# Interface mutations in a minibinder against the GTPase Der

The surface covered by the binder was a largely helical face, with both nonpolar and charged side chains, on an EngA-type G domain of the GTPase Der from Chlorobaculum tepidum.

Target sequence: IKLAVLGRPNVGKSSLVNALLGTERHIVSDVPGTTRDAIDSVLKRNGEEYVLIDTAGLRKRTKIDAGIEFYSSLRTARAIERCDVALVLLDARLGLESQDMKIIHMAIERKKGVLILVNKWDLVEKDSKTSKAFTDNLQNQLGNIGYIPVIFTSALTKKNCYRAIDTAAEIALNRR

Starting 64-residue binder: SVEELKRLIEESRENLSEVTLDDAEEMEEEVIESGDQEVFDLFGKLVNQWFEYEVERAEEEANQ

Computed backbone of the complex, before any changes:
Amino acid sequence: IKLAVLGRPNVGKSSLVNALLGTERHIVSDVPGTTRDAIDSVLKRNGEEYVLIDTAGLRKRTKIDAGIEFYSSLRTARAIERCDVALVLLDARLGLESQDMKIIHMAIERKKGVLILVNKWDLVEKDSKTSKAFTDNLQNQLGNIGYIPVIFTSALTKKNCYRAIDTAAEIALNRR
Amino acid sequence: SVEELKRLIEESRENLSEVTLDDAEEMEEEVIESGDQEVFDLFGKLVNQWFEYEVERAEEEANQ
């Protein structure tokens, strides 16, 4: 099952990938996934193998100059085409923005599964109504695509990260 | 050549529906190898237009 980890810069994509790959009980390896310099990572969980598309680029770079920044859209589009499920990460403090909606709509048009991950949830002061308020606002912004599952994640809580993987697997299997 | 690459980019900007992701990635390789700033800028415009075209089409389908 191929998973694309997508989202705006600084939403915690690399932190999530590192939390998943750094789990002591799971096999972690980088496997080239394409001939075009993309480096995928492989995650094995409960006898299933997951490919995290193009994750090497999330871990290695210093600053990208202006020319390379123009090409980030091609990387996003290619990851969506390659994936079975798009994991769209949001920063819990920033929420859903127009660029996030663009990525979600492209994935839906390409007939891919979509799972929304609200990352950095541990940085938000929480009570029982904070999570509900965030979810209600998110569903209102999504409108007719409010059926998309949402999971709250933190790099500090590996269980929620694996729940995201399990949910993505369900989405991929249900779309066969 | 640089001039041929510029023409290909401009033709692609006029026919966004005919541009595949593979086409764009092949052009990207040539643009990077050219080292020409004007080609970089022009290609950046193509990619931005192409991405917005694809998103806009998807949004229209979702709203119908």
């Amino acid at each position: 099952i191929k998973l694309a980890v997508l989202g705006r810069p600084n939403v915690g994509k690399s932190s999530l990938v590192n939390a998943l790959l750094g789990t002591e009980r799971h096999i972690v390896s980088d496997v080239p996934g394409t001939t075009r310099d993309a480096i995928d990572s492989v995650l094995k969980r409960n006898g299933e193998e997951y490919v995290l598309i193009d994750t090497a680029g999330l871990r290695k770079r210093t600053k990208i100059d202006a020319g390379i920044e123009f090409y980030s859209s091609l990387r996003t589009a290619r990851a969506i085409e390659r994936c079975d499920v798009a994991l769209v990460l949001l920063d819990a403090r920033l929420g859903l923005e127009s660029q996030d909606m663009k990525i979600i709509h492209m994935a839906i048009e390409r007939k891919k599964g979509v799972l929304i991950l609200v990352n950095k949830w541990d940085l938000v002061e929480k009570d029982s109504k904070t999570s509900k308020a965030f979810t209600d606002n998110l569903q209102n912004q999504l409108g007719n695509i409010g059926y998309i599952p949402v999971i709250f994640t933190s790099a500090l809580t590996k269980k929620n990260c694996y729940r995201a993987i399990d949910t993505a697997a369900e989405i991929a299997l249900n779309r066969r | 050549s640089v001039e041929e690459l510029k023409r290909l980019i401009e033709e692609s900007r006029e026919n966004l529906s005919e541009v595949t992701l593979d086409d764009a990635e092949e052009m990207e390789e040539e643009v990077i190898e050219s080292g020409d700033q004007e080609v970089f800028d022009l290609f950046g415009k193509l990619v931005n237009q192409w991405f917005e075209y694809e998103v806009e089409r998807a949004e229209e389908e979702a709203n119908q």

All structures and mutation effects were inferred from predictions, not measured. Each mutant was made from, and compared with, the best design so far, called the template. Target residues are preceded by "Der"; all others belong to the binder.

## E28M, F51L and R57E

The starting design had no reliable pose, so E28 in helix 2 and F51 and R57 in helix 3 had no assignable contacts. The mutant ranked slightly better and became the template. M28 lay against Der F70, Y71 and L74, L51 grazed Der S73 and M106, and E57 sat near the like-charged Der E109. Nonpolar packing may have outweighed that repulsion.

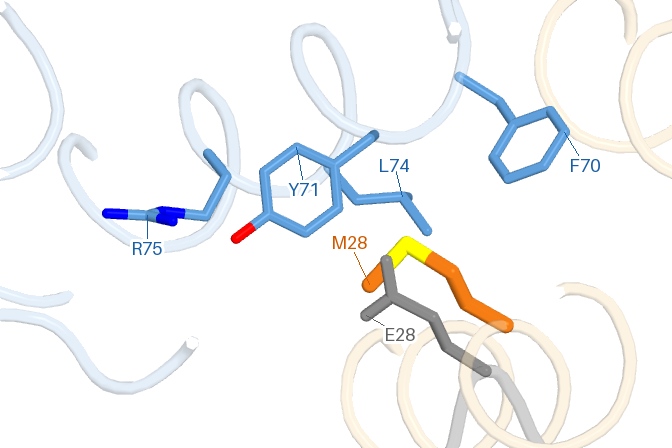
E28M (old side chain gray, new orange) with Der F70, Y71, L74 and R75 (blue). The close-ups each come from a single predicted structure, whose polar contacts are dashed; only those that persist from model to model count as bonds in the text.

## M28E and F40K

M28 had covered that nonpolar patch, while F40 in helix 3 brushed Der I68 and F70. The mutant was predicted to bind worse. Its placement became uncertain, possibly because a charge replaced the methionine.

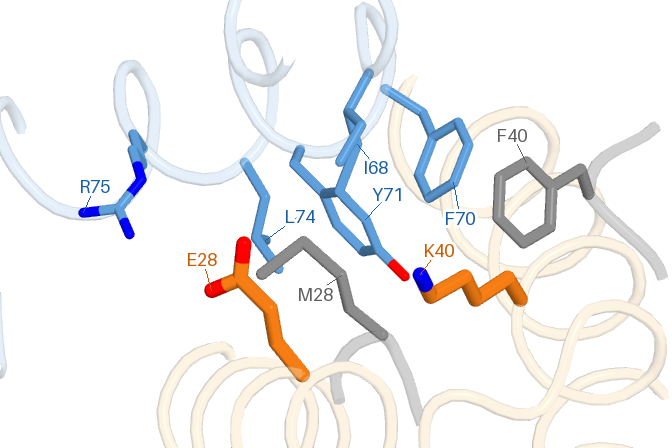
M28E and F40K with Der I68, F70, Y71, L74 and R75.

## M28I and F43Y

F43 in helix 3 had shared Der F70 and L74 with M28. Changing both ranked worse. No dependable pose remained; the branched isoleucine or the added hydroxyl may have fitted poorly.

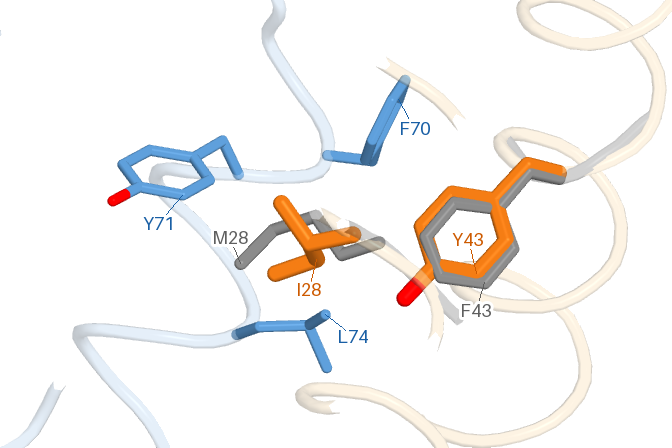
M28I and F43Y with Der F70, Y71 and L74, the old binder overlaid on the new pose.

## M28R and A62L

Arginine replaced M28 on the nonpolar patch, and leucine replaced A62, which skimmed Der N144 and I145 from the end of helix 3. The pair was predicted to be harmful. Without a settled pose, contacts could not explain why.

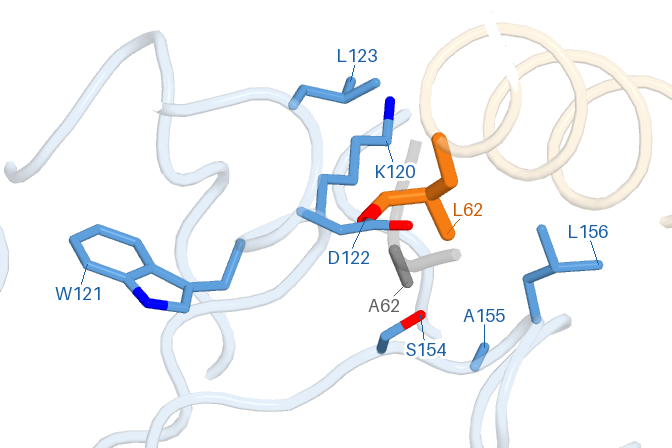
A62L with Der K120–L123 and S154–L156, the old binder overlaid on the new pose.

## F40K and L51F

F40 had made only marginal contact with Der I68 and F70, as had L51 with Der S73 and M106. This mutant was expected to be a stronger binder and was carried forward. K40 stayed peripheral, whereas F51 packed against Der S73, K102 and M106, and E52 gained a salt bridge to Der K102. The larger ring probably filled space that leucine could not, although it was not tested alone.

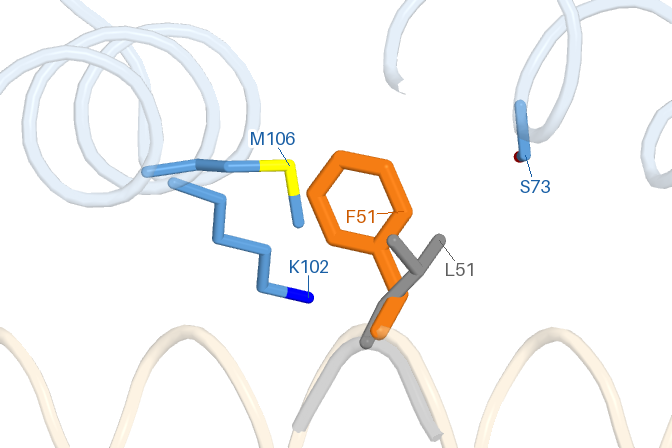
L51F with Der S73, K102 and M106.

## M28E and E59F

M28 had rested on Der F70, Y71 and L74, and E59 in helix 3 on Der H105. The mutant ranked worse. It had no clear pose, suggesting that the new ring could not by itself offset the loss of methionine packing.

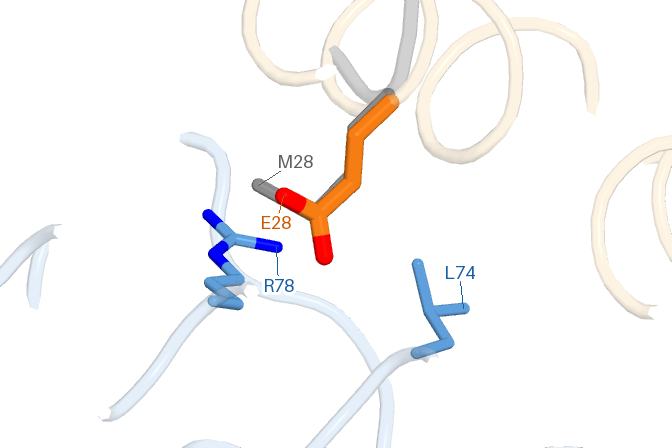
M28E with Der L74 and R78, the old binder overlaid on the new pose.

## M28Q, Q49A and E59A

The same two contact positions were changed along with Q49, which had no stable partner. Binding was predicted to be worse. Q28 kept methionine's partners, but A59 no longer reached Der H105, and L21, I32 and F51 lost some packing. A looser interface was the likely cause.

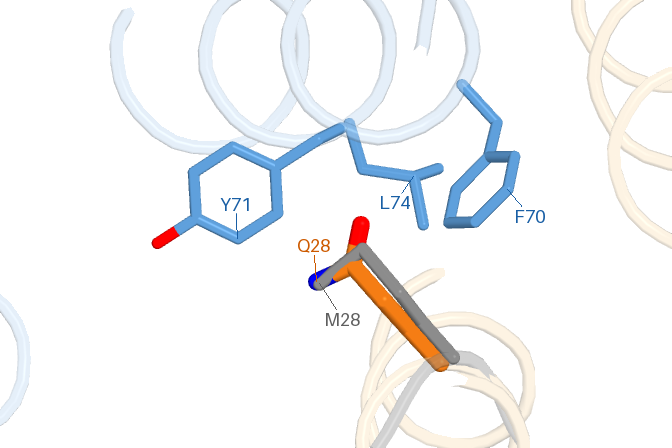
M28Q with Der F70, Y71 and L74.

## L21Y and E25Q

In helix 2, L21 had touched Der A77, R78 and E81, and E25 had formed a salt bridge with Der R78. The mutant ranked far worse and could not be placed reliably. Tyrosine's bulk, the lost charge or both may have been responsible.

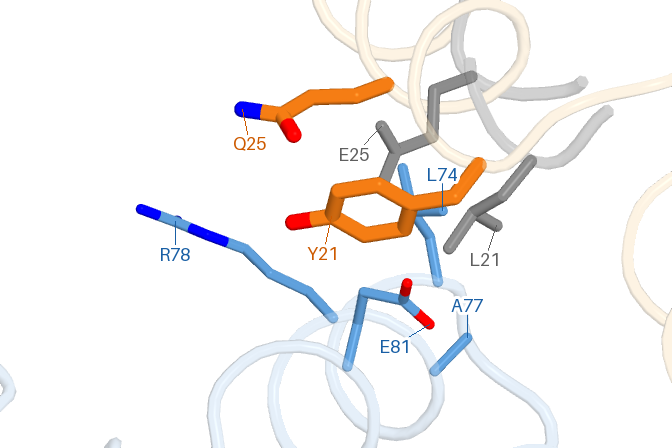
L21Y and E25Q with Der L74, A77, R78 and E81.

## E52F, E54Y and E59L

E52 had paired with Der K102 and E59 had touched Der H105. E54 had bridged to Der R110 while lying on Der M106, near Der E109. Replacing all three was predicted to be harmful. The pose became ambiguous, perhaps because the salt bridges had helped to position helix 3.

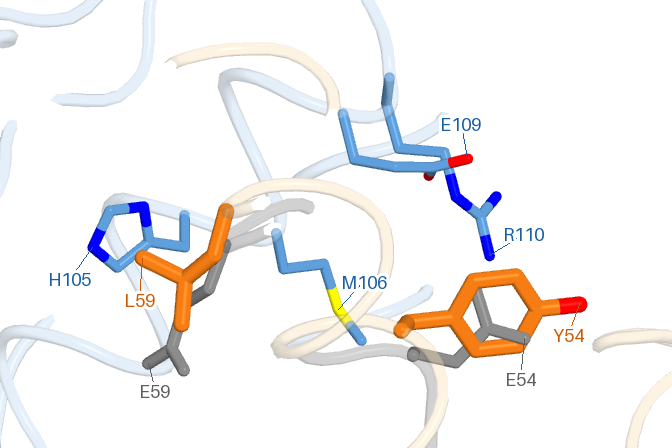
E54Y and E59L with Der H105, M106, E109 and R110.

## M28E, E59F and A62I

M28 had occupied the nonpolar patch, E59 had met Der H105, and A62 had made a backbone hydrogen bond to Der N144. The mutant was predicted to bind better and became the template. In a shifted pose, I62 packed against Der H105 and I108, and F59 against Der H105. E28 lay along Der Y71 and L74 and formed a salt bridge with Der R75.

M28E and E59F without A62I had ranked worse on the same template, so isoleucine made the difference in this combination. It plausibly anchored the end of helix 3 in a pose that suited E28.

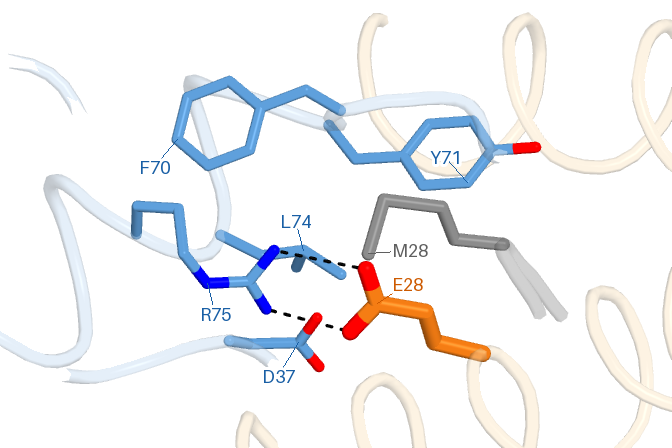
M28E with Der D37, F70, Y71, L74 and R75.

## Y53H

Y53 in helix 3 had no lasting contact with the target. The mutation was predicted to be harmless but brought no clear gain and was not kept. H53 also found no partner, which probably explained the indifference despite some contact changes elsewhere.

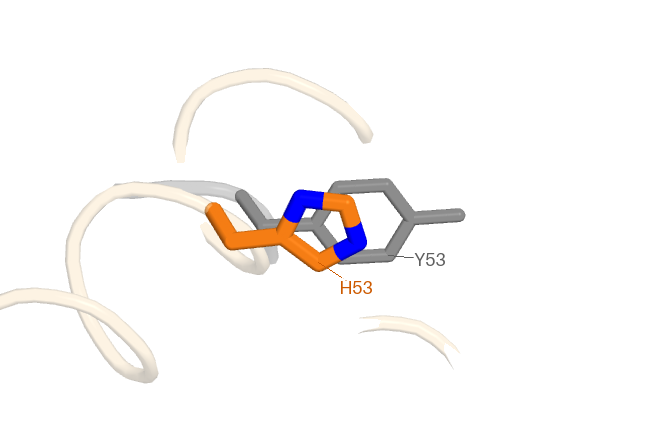
Y53H, with no target residue close enough to draw.

## E25Q

E25, the salt-bridge partner of Der R78, was now changed alone. A weaker binder was predicted. Q25 still hydrogen-bonded to Der R78 and touched Der L74, suggesting that a neutral amide could not replace the charge pairing.

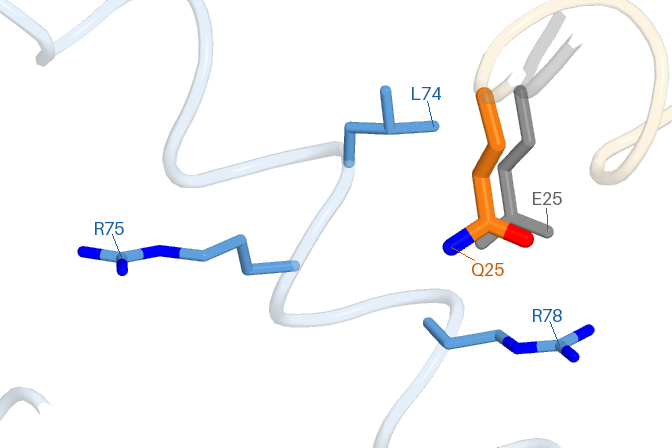
E25Q with Der L74, R75 and R78.

## E57R

E57 had lacked a steady partner since the pose shifted. Restoring the original arginine was predicted to be helpful, and it was retained. R57 formed a salt bridge with Der E109, the likely source of the gain. E25 also reached Der R75, and I62 reached Der E109.

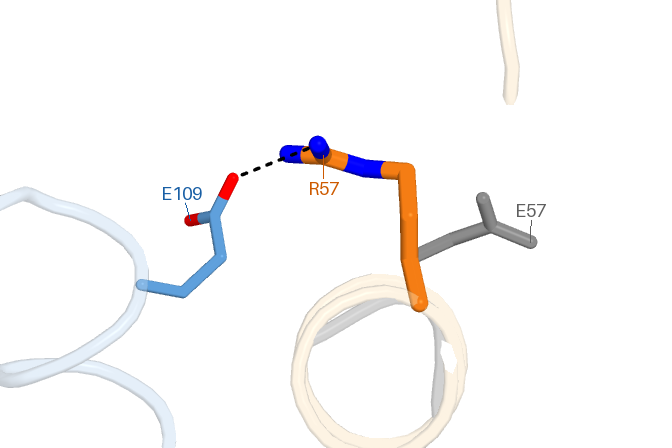
E57R with Der E109.

## F43Y and F51M

F43 had packed against Der Y71 and L74, and F51 against Der S73, T76 and M106. The mutant was expected to be a far weaker binder. No reliable pose survived, as in the earlier mutant containing F43Y. One or both phenylalanines appeared important to the nonpolar center of the interface.

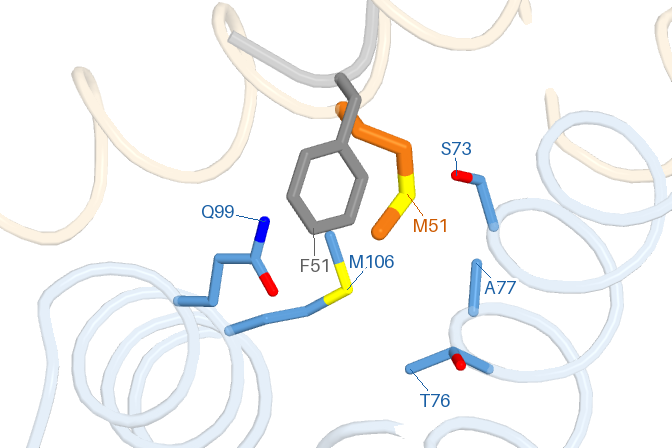
F51M with Der S73, T76, A77, Q99 and M106.

## E10R and E61A

E10 in helix 1 had no stable contact, whereas E61 in helix 3 lay against Der E109. The mutant ranked slightly better and became the template. R10 gained no partner, and A61 only grazed Der E109. Removing one acid from beside another may have eased repulsion, although the mutations were not separated.

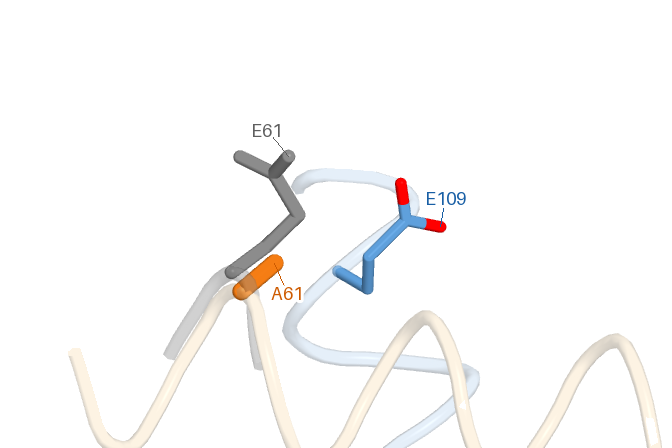
E61A with Der E109.

## S34T and I62E

S34 in helix 2 had no steady partner; I62 had covered Der H105, I108 and E109. Predicted binding was far worse. T34 remained unengaged, E62 kept only Der H105, and both the R57 salt bridge and a hydrogen bond from N63 to Der N144 disappeared. Replacing a nonpolar anchor with an acid near Der E109 was the likelier cause.

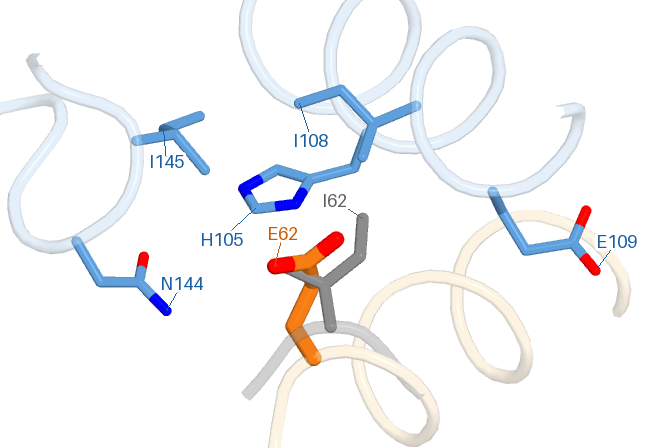
I62E with Der H105, I108, E109, N144 and I145.

## K40N and E52Q

K40 had made a backbone hydrogen bond to Der Y71, and E52 a salt bridge to Der K102. The mutant ranked worse. N40 touched Der I64 instead, Q52 held Der K102 by a hydrogen bond, and E28 switched from Der R75 to Der R78. The lost charge pair or this rearrangement could have accounted for the decline.

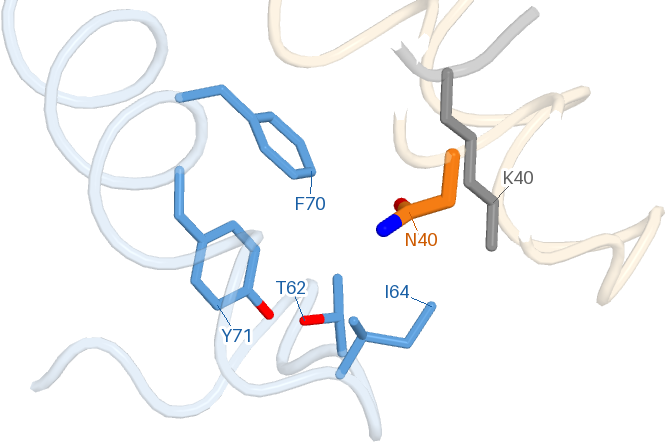
K40N with Der T62, I64, F70 and Y71.

## E52L, R57Y and F59H

E52 and R57 had paired with Der K102 and E109, respectively, and F59 had rested on Der H105. The mutant was predicted to bind far worse. Y57 and H59 kept the same neighbors, but L52 scarcely reached Der K102. Losing both salt bridges was a plausible reason, though F59H may have contributed.

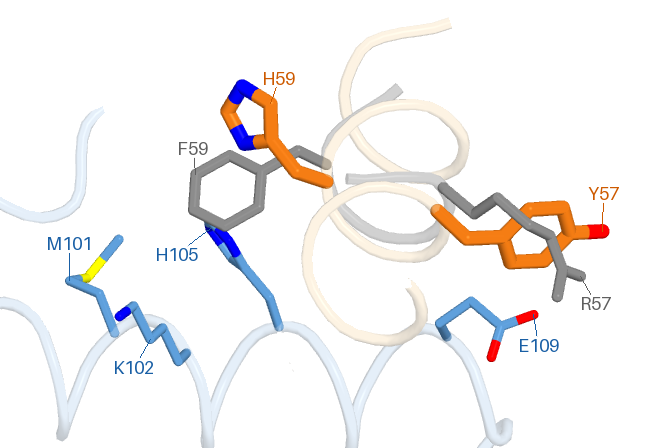
F59H and R57Y with Der M101, K102, H105 and E109.

## Final design and predicted preferences of the site

The best design was the template produced by E10R and E61A. It ranked far better than the start, had a confidently modelled interface, and carried the net mutations E10R, F40K, E59F, E61A and A62I.

Final sequence: SVEELKRLIRESRENLSEVTLDDAEEMEEEVIESGDQEVKDLFGKLVNQWFEYEVERAFEAINQ

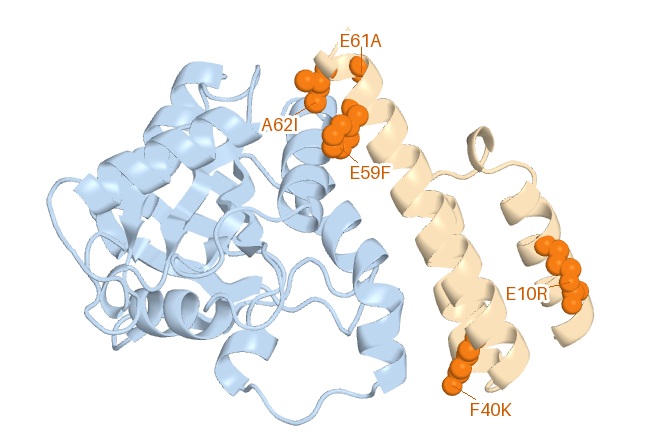
The final complex, with the target pale blue, the binder pale orange and side chains that differ from the start as orange spheres.

The predictions favored a nonpolar center, with L21, F43, V47 and W50 over Der Y71, L74 and A77, and phenylalanine at position 51 reaching Der M106. They also favored a nonpolar anchor at the end of helix 3, where I62 covered Der H105 and I108 beside F59. Around these patches they favored complementary charges: D22 and E25 for Der R78, E52 for Der K102, and R57 for Der E109. Glutamate at position 28, facing Der R75, was favored only in designs containing I62.

The predictions argued against neutralizing these salt bridges or placing acids near Der E109. Tyrosine at position 21 or 43 also appeared best avoided, although each was tested only alongside another mutation.